The target was the ATP-dependent Clp protease ATP-binding subunit ClpC from Nocardia.

Target sequence, possibly a single domain: MTTPDATLTLTPRTNWIFGYAQAVARERGHDHIGPEHIQLAILDNADSVPAQVLSGLGRLPRELAEAVSAAMRADDYEPAATRNRIVGAAGDLARNLGHDHIGVEHLQLALLRNRDSLATRELAGAGVDLDEFENALTEAAGG

Starting binder: SIEELLKILEKAEKKAKTPSELYGIGSILLDMLNNIPISDENFKKAYELMKKIFKKIEKISREQQ

The predicted pose of the binder on its target:
Amino acid sequence: MTTPDATLTLTPRTNWIFGYAQAVARERGHDHIGPEHIQLAILDNADSVPAQVLSGLGRLPRELAEAVSAAMRADDYEPAATRNRIVGAAGDLARNLGHDHIGVEHLQLALLRNRDSLATRELAGAGVDLDEFENALTEAAGG
Amino acid sequence: SIEELLKILEKAEKKAKTPSELYGIGSILLDMLNNIPISDENFKKAYELMKKIFKKIEKISREQQ
């Protein structure tokens, strides 16, 4: 099954995630939205698919959000300017699953593709099994 | 004014009982947060109300599961 249009639109909830991430970046004096801002926004939106998946795996999204937030306060933290790359990866993931929109689940899958990012390392450091999370999230997204 | 709108949103948040109401308030707050200077005294209040709204959505969603 292929979509007839290669350009996908963000769901309303995905747009909210970016608005939230931008507000977080502004509050912290950051010039860019990177993986940490998006990850924090997803975790703070507890009714999002990724937050619900994490809860089903026995994790507390607010504790994970605290871990990411604390890591962002490190003296040497510099946000990466990666928003467009993350959106592009999420779009590719949505298309590969035959989906017609980019949802928060696709954003989270795109974040997990970069296992070296601070955001992803903090999830792992807090006890999230990244392969388990990715598999559960793919199943929840219908892929 | 920004102060008056924020007071209205604070009162609305206290009365809100559904995620739909809370996302409506949150939409206005996110627009405010992305258009006022971070040096504005109301930025921090708006930011904290935004966090409260999303925690309340989380609580309601958990209780309905």

All structures and binding changes described here were computed rather than measured, with each outcome reflecting how a structure prediction model judged that mutant's interface.

## Mutant 1: L33F

The mutation L33F, in the binder's second helix, decreased predicted affinity relative to the starting design, which remained the incumbent. L33 had rested against target A23 while its backbone hydrogen-bonded to target R26. The mutant could not be placed reliably, so the cause is uncertain, but an aromatic ring may have been too bulky there.

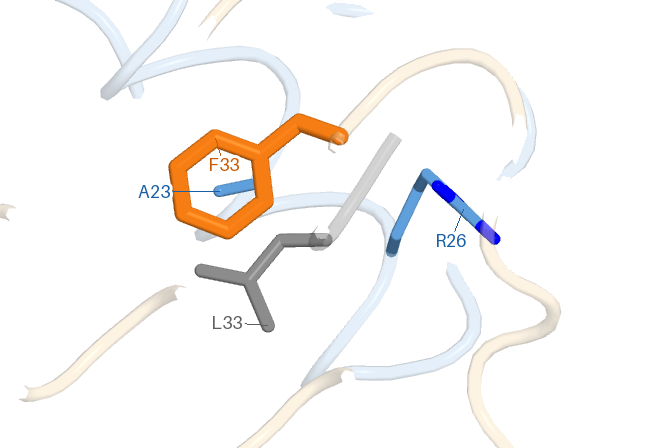
L33F beside target A23 and R26, with the old side chain in gray, the new one in orange and target residues in blue. Here and below, any dashes link polar atoms that lie close in one sampled model; only those that persist from model to model count as bonds in the text.

## Mutant 2: N34L

One residue along, N34L was also predicted to be harmful. Binder N34 had touched target Q22 and hydrogen-bonded to the backbone of target G19. Leucine is similar in size, but its side chain cannot form hydrogen bonds, which may be why no convincing complex emerged.

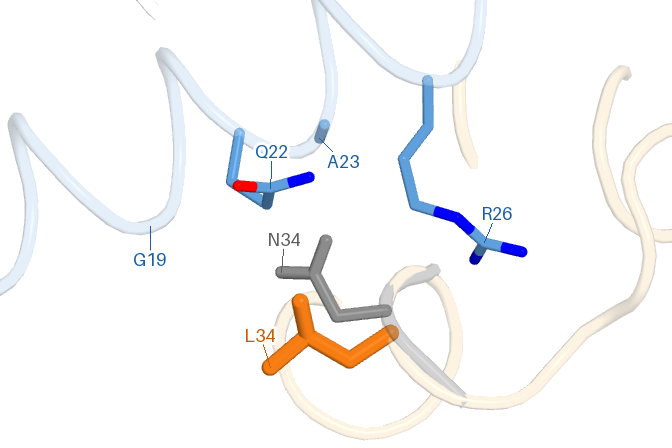
N34L, overlaid on the earlier design's pose, with target G19, Q22, A23 and R26.

## Mutant 3: Y47V and K55D

Together, Y47V and K55D in the binder's third helix lowered predicted affinity. Y47 had lain against target V24 and E27, whereas K55 had no consistent partner. The mutant's placement was uncertain. Valine's shorter reach is a plausible cause, though the charge reversal could have contributed.

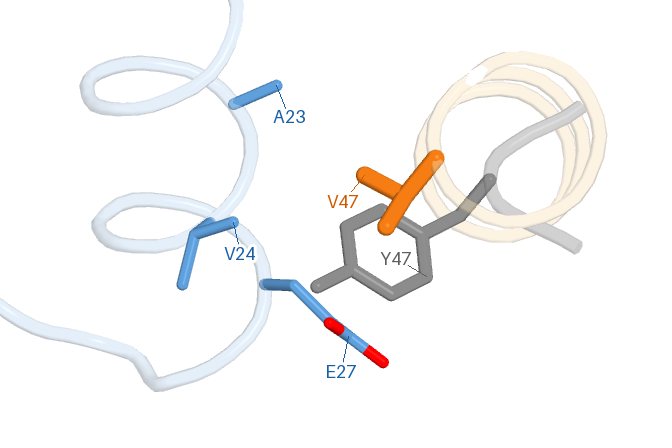
Y47V with target A23, V24 and E27.

## Mutant 4: P37W

Predicted affinity decreased with P37W, in the loop between the binder's second and third helices. P37 had only grazed target R26, and the mutant had no dependable binding mode, so contacts explain little. Proline's rigidity may have helped shape the loop.

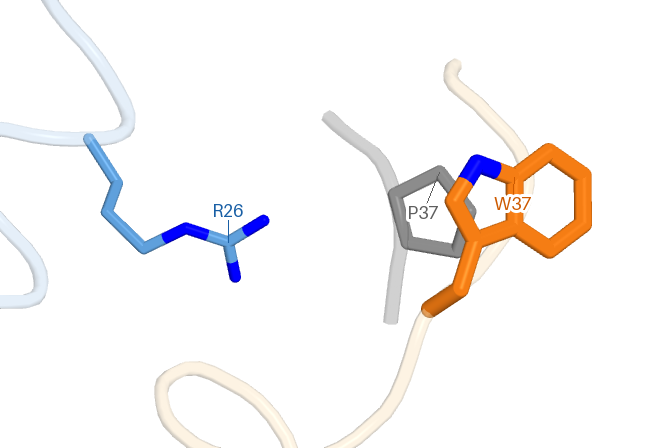
P37W near target R26, superimposed on the earlier design's pose.

## Mutant 5: L33R

L33R was predicted to be very harmful. The binder's nonpolar contact with target A23 now fell to a long, charged side chain, and the model found no trustworthy arrangement. Burying a charge is costly. Taken with L33F, the result suggests that this site preferred a moderately sized hydrophobic residue.

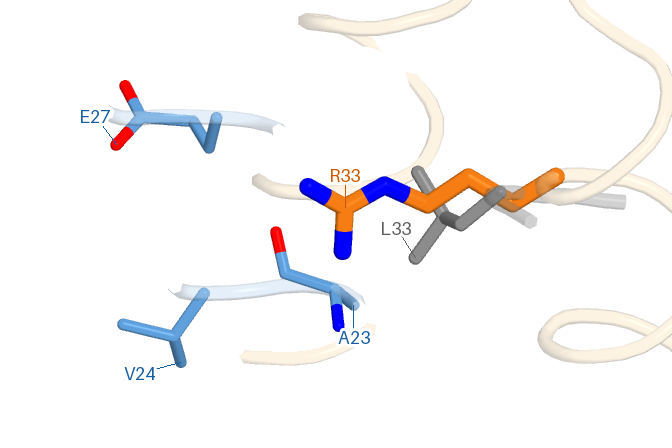
L33R, overlaid on the earlier design's pose, with target A23, V24 and E27.

## Mutant 6: Y23W and I57Y

Combining Y23W in the binder's second helix with I57Y in its third decreased predicted affinity. Y23 had leaned against target R13 and W16 and hydrogen-bonded to R13 and D47, while I57 touched target D47. Losing the hydroxyl at position 23 or crowding either site could have been responsible, but the modelled complex was too uncertain to tell.

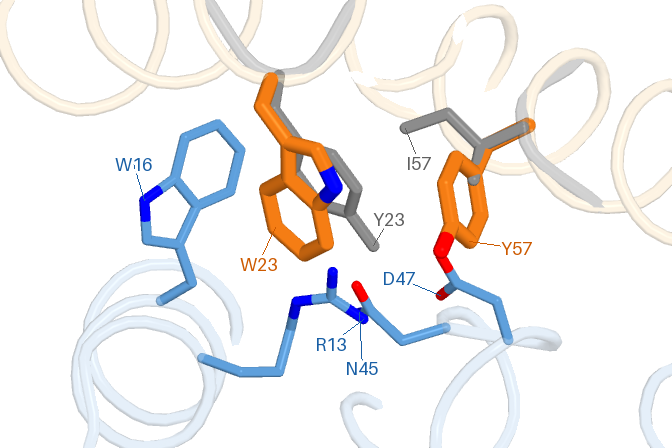
Y23W and I57Y, superimposed on the earlier design's pose, with target R13, W16, N45 and D47.

## Mutant 7: F43T

F43T, early in the binder's third helix, was predicted to be harmful. The ring of F43 had lain along target R26 and E27, charged residues whose carbon stems still offer nonpolar surface. Threonine was probably too short to cover them, although the mutant's position was unresolved.

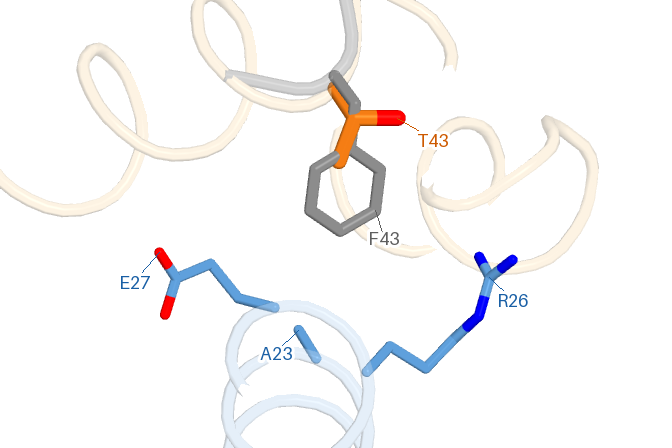
F43T, overlaid on the earlier design's pose, with target A23, R26 and E27.

## Mutant 8: Y23V

With Y23V alone, predicted affinity decreased. Valine offered neither the ring that had met target R13 and W16 nor a hydroxyl for target R13 and D47. No reliable complex was obtained, but the outcome suggests that binder Y23 mattered in its own right.

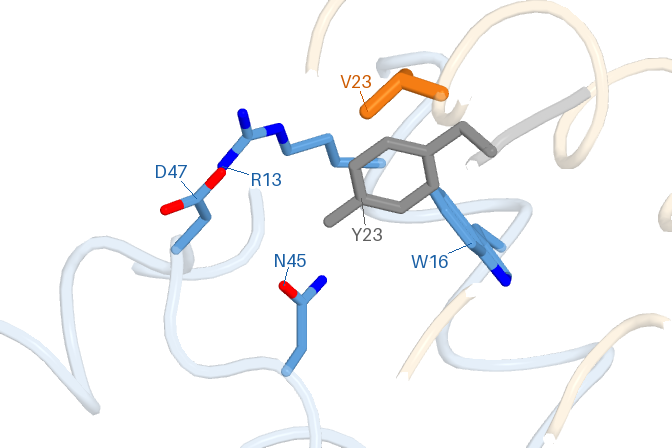
Y23V with target R13, W16, N45 and D47.

## Mutant 9: S27G

S27G, in the binder's second helix, was predicted to be harmless, but brought no clear gain and was not kept. Serine and glycine both merely brushed target W16, so there was apparently little to lose. Elsewhere, binder I38 lost its contact with target R26 at no evident cost.

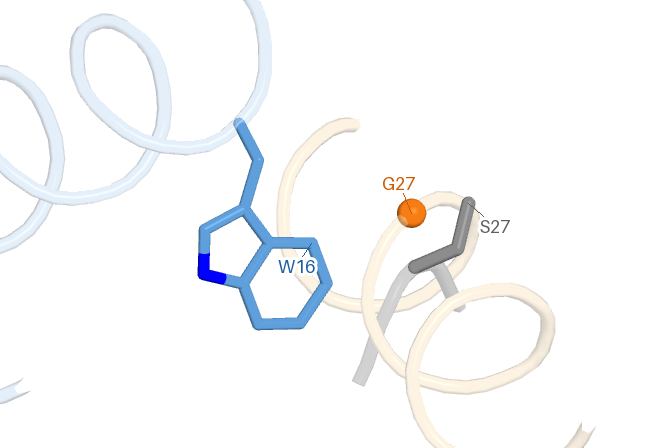
S27G beside target W16.

## Mutant 10: I36Q

The binder loop mutation I36Q reduced predicted affinity. I36 had hydrogen-bonded to target R26 through its backbone, which glutamine could also do, so that contact does not explain the result. The mutant had no well-defined placement; perhaps isoleucine had helped hold the loop in position.

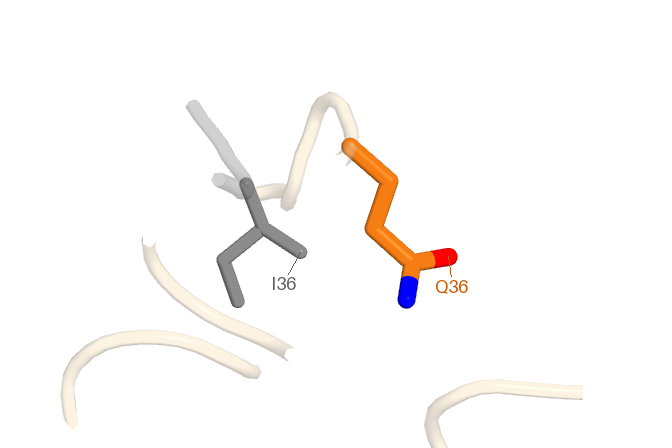
I36Q, overlaid on the earlier design's pose, with no target residue near enough to draw.

## Mutant 11: S27F

Predicted affinity was essentially unchanged by S27F, and the starting design stayed the incumbent. Where serine had skimmed target W16, phenylalanine settled against target P12 and W16, and binder I38 also reached target E27. Added contact evidently did not guarantee a better prediction.

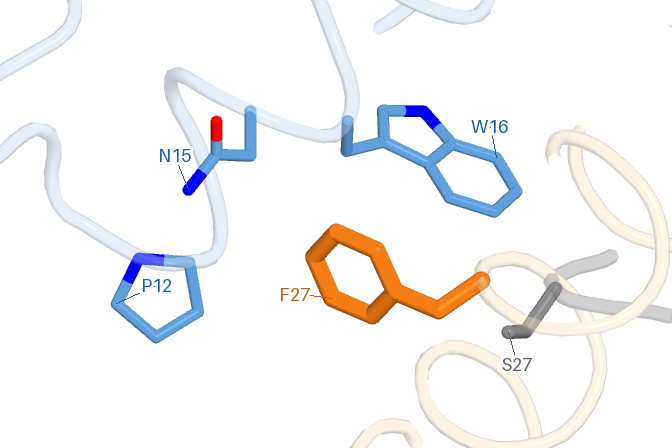
S27F with target P12, N15 and W16.

## Mutant 12: Y47V and I57N

The pairing of Y47V and I57N in the binder's third helix was predicted to be harmful. It removed the ring beside target V24 and E27 and made the residue beside target D47 polar. The model could not settle on a complex. Y47V was shared with mutant 3, making it a suspect, but neither pair isolated it.

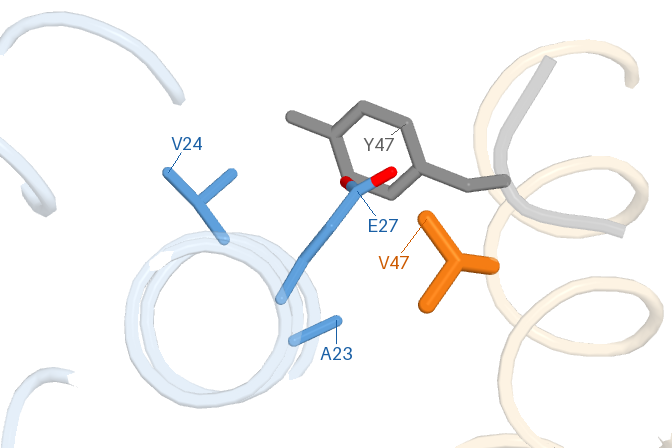
Y47V beside target A23, V24 and E27.

## Mutant 13: S61F

S61F, near the end of the binder's third helix, greatly increased predicted affinity, and this mutant became the incumbent. Serine had scarcely reached target D47, whereas phenylalanine pressed against it. The larger side chain probably bridged a gap to this target loop, extending the interface at its edge.

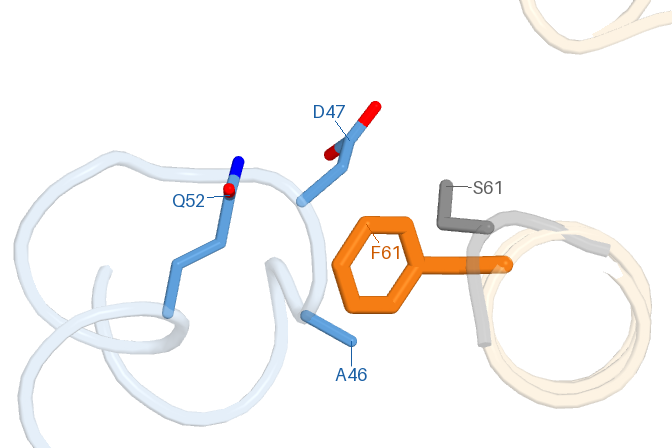
S61F with target A46, D47 and Q52.

## Mutant 14: G26P

Added to the incumbent carrying S61F, G26P sharply decreased predicted affinity. Binder G26 had made only glancing contact with target W16, and the mutant could not be positioned with confidence. Proline lacks the backbone hydrogen that helical bonding requires, so it may have distorted the middle of the second helix.

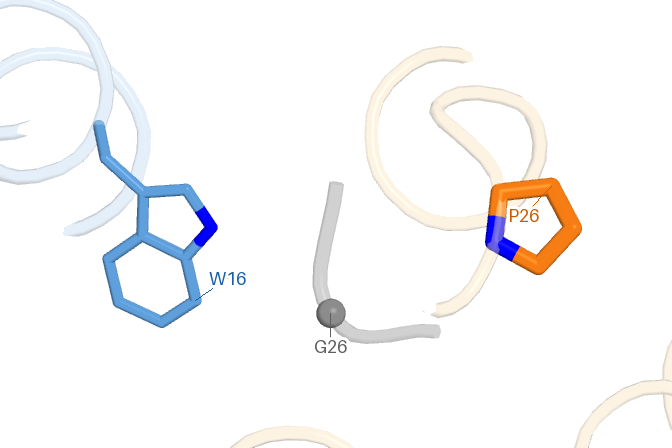
G26P near target W16, superimposed on the earlier design's pose.

## Mutant 15: L30P and N34F

L30P with N34F, both in the binder's second helix, was predicted to be severely harmful. L30 had nestled among target W16, G19 and Y20, and N34 had bonded to the backbone of target G19. No credible complex remained. Proline could have bent the helix, and phenylalanine could not supply the side-chain hydrogen bond, so either might have been responsible.

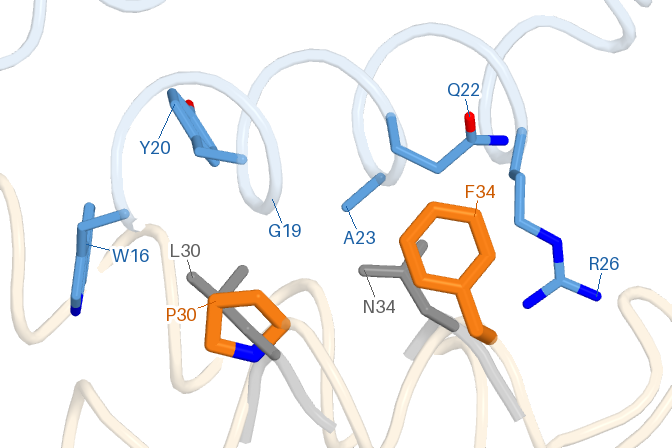
L30P and N34F, overlaid on the earlier design's pose, with target W16, G19, Y20, Q22, A23 and R26.

## Mutant 16: F54L

A large increase in predicted affinity followed F54L, in the binder's third helix, and it joined S61F in the incumbent. Phenylalanine had contacted target W16, Y20 and D44; leucine kept W16 and Y20. These contacts alone do not explain the gain, but a smaller side chain may have fitted more comfortably against the target's aromatic rings.

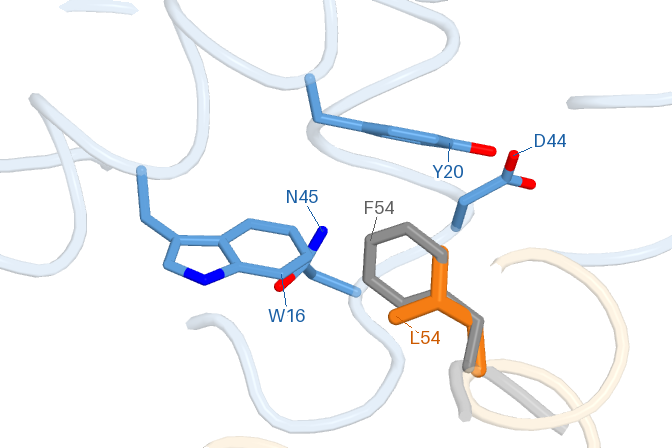
F54L with target W16, Y20, D44 and N45.

## Mutant 17: Y47V

On its own, Y47V greatly decreased predicted affinity relative to the new incumbent. Tyrosine had rested on target E27, which valine hardly reached. Binder L33 also parted from target A23, and binder S27 and N34 lost hydrogen bonds to target W16 and G19, respectively. New contacts at binder Y23 and I38 did not compensate. Y47 may therefore have helped seat the whole binder.

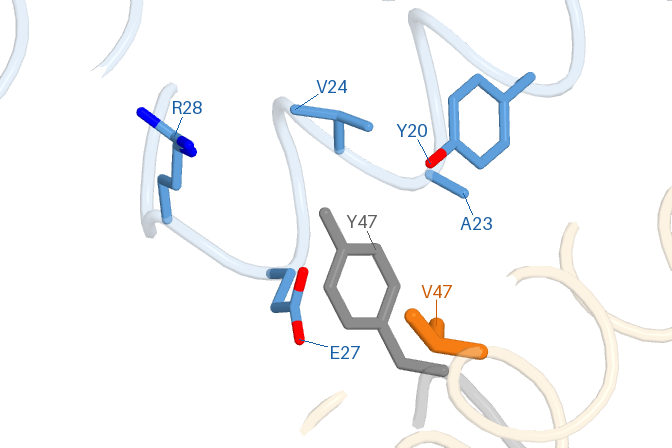
Y47V with target Y20, A23, V24, E27 and R28.

## Mutant 18: F43Y

F43Y was predicted to be harmful and was discarded. Binder F43 had sat against target R26 and E27, but tyrosine only skimmed these and A23, although binder Y23 and N34 gained contacts. The extra hydroxyl may have kept the ring from settling. As F43T had hinted, this site seemed to favor a purely nonpolar ring.

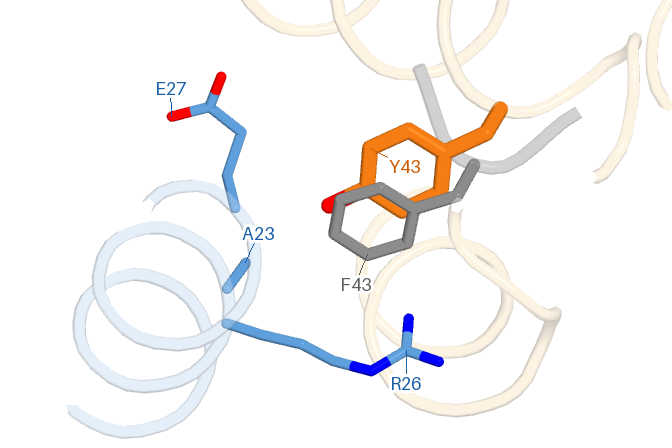
F43Y with target A23, R26 and E27.

## Mutant 19: P19I and M50I

P19I and M50I, in the binder's second and third helices, were together predicted to be helpful, and both entered the incumbent. P19 had no steady partner, while I19 lightly touched target D47. Binder I50 kept methionine's contacts with target W16 and Y20. Elsewhere, binder Y23 gained hydrogen bonds to target R13 and W16, and binder N34 met target A23. The helices may have settled more favorably, but neither mutation can be credited alone.

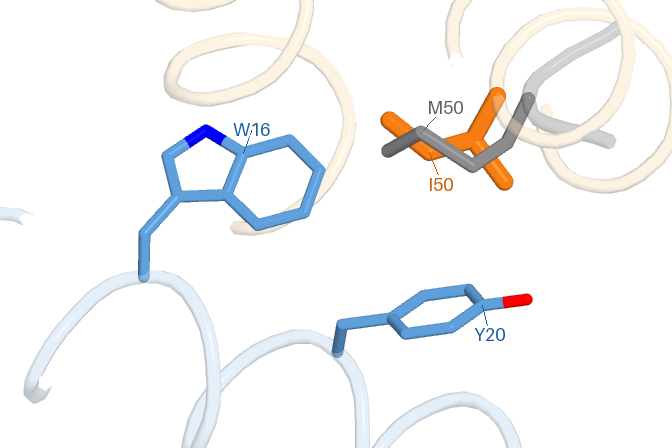
M50I with target W16 and Y20.

## The resulting design

The best design overall carried P19I, M50I, F54L and S61F. Its interface was confidently modelled, and its predicted affinity was far above that of the start.

Final binder: SIEELLKILEKAEKKAKTISELYGIGSILLDMLNNIPISDENFKKAYELIKKILKKIEKIFREQQ

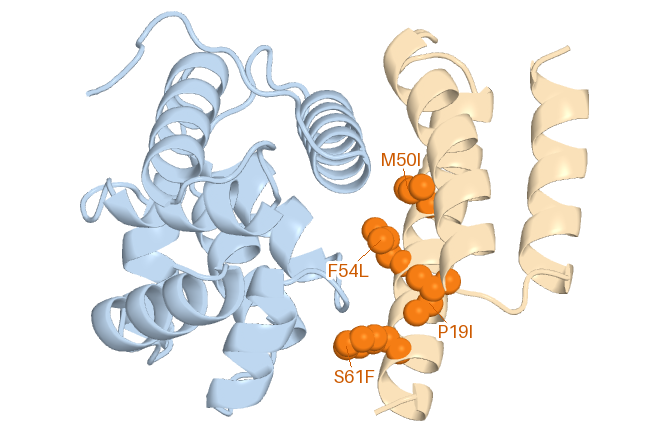
The whole final complex, with the target in pale blue, the binder in pale orange and side chains that differ from the start as orange spheres.

## What the predictions favored

At the center, the predictions favored aliphatic side chains against target W16 and Y20, supplied by binder L30, I50 and L54. At position 54, leucine did much better than phenylalanine. At one end, they favored a large ring at binder position 61, which in the final design covered target A46, D47 and Q52. They also favored binder Y23, which combined aromatic contact with hydrogen bonds to target R13, N45 and D47. Binder E58 formed a salt bridge with target R62, though its importance was untested.

Toward the other end, around target A23, R26 and E27, the preferred binder residues were a medium-sized hydrophobic L33, a hydrogen-bonding N34, a nonpolar aromatic F43 and a long-reaching Y47, with loop residues I36 and P37 left intact. Binder position 27 tolerated both glycine and phenylalanine in the starting design, though its serine later hydrogen-bonded to target W16.

The predictions argued against proline in the middle of the binder's second helix, charge or extra bulk at 33, a nonpolar replacement at 34, a hydroxyl at 43, and shrinking the aromatic residues at 23, 43 or 47.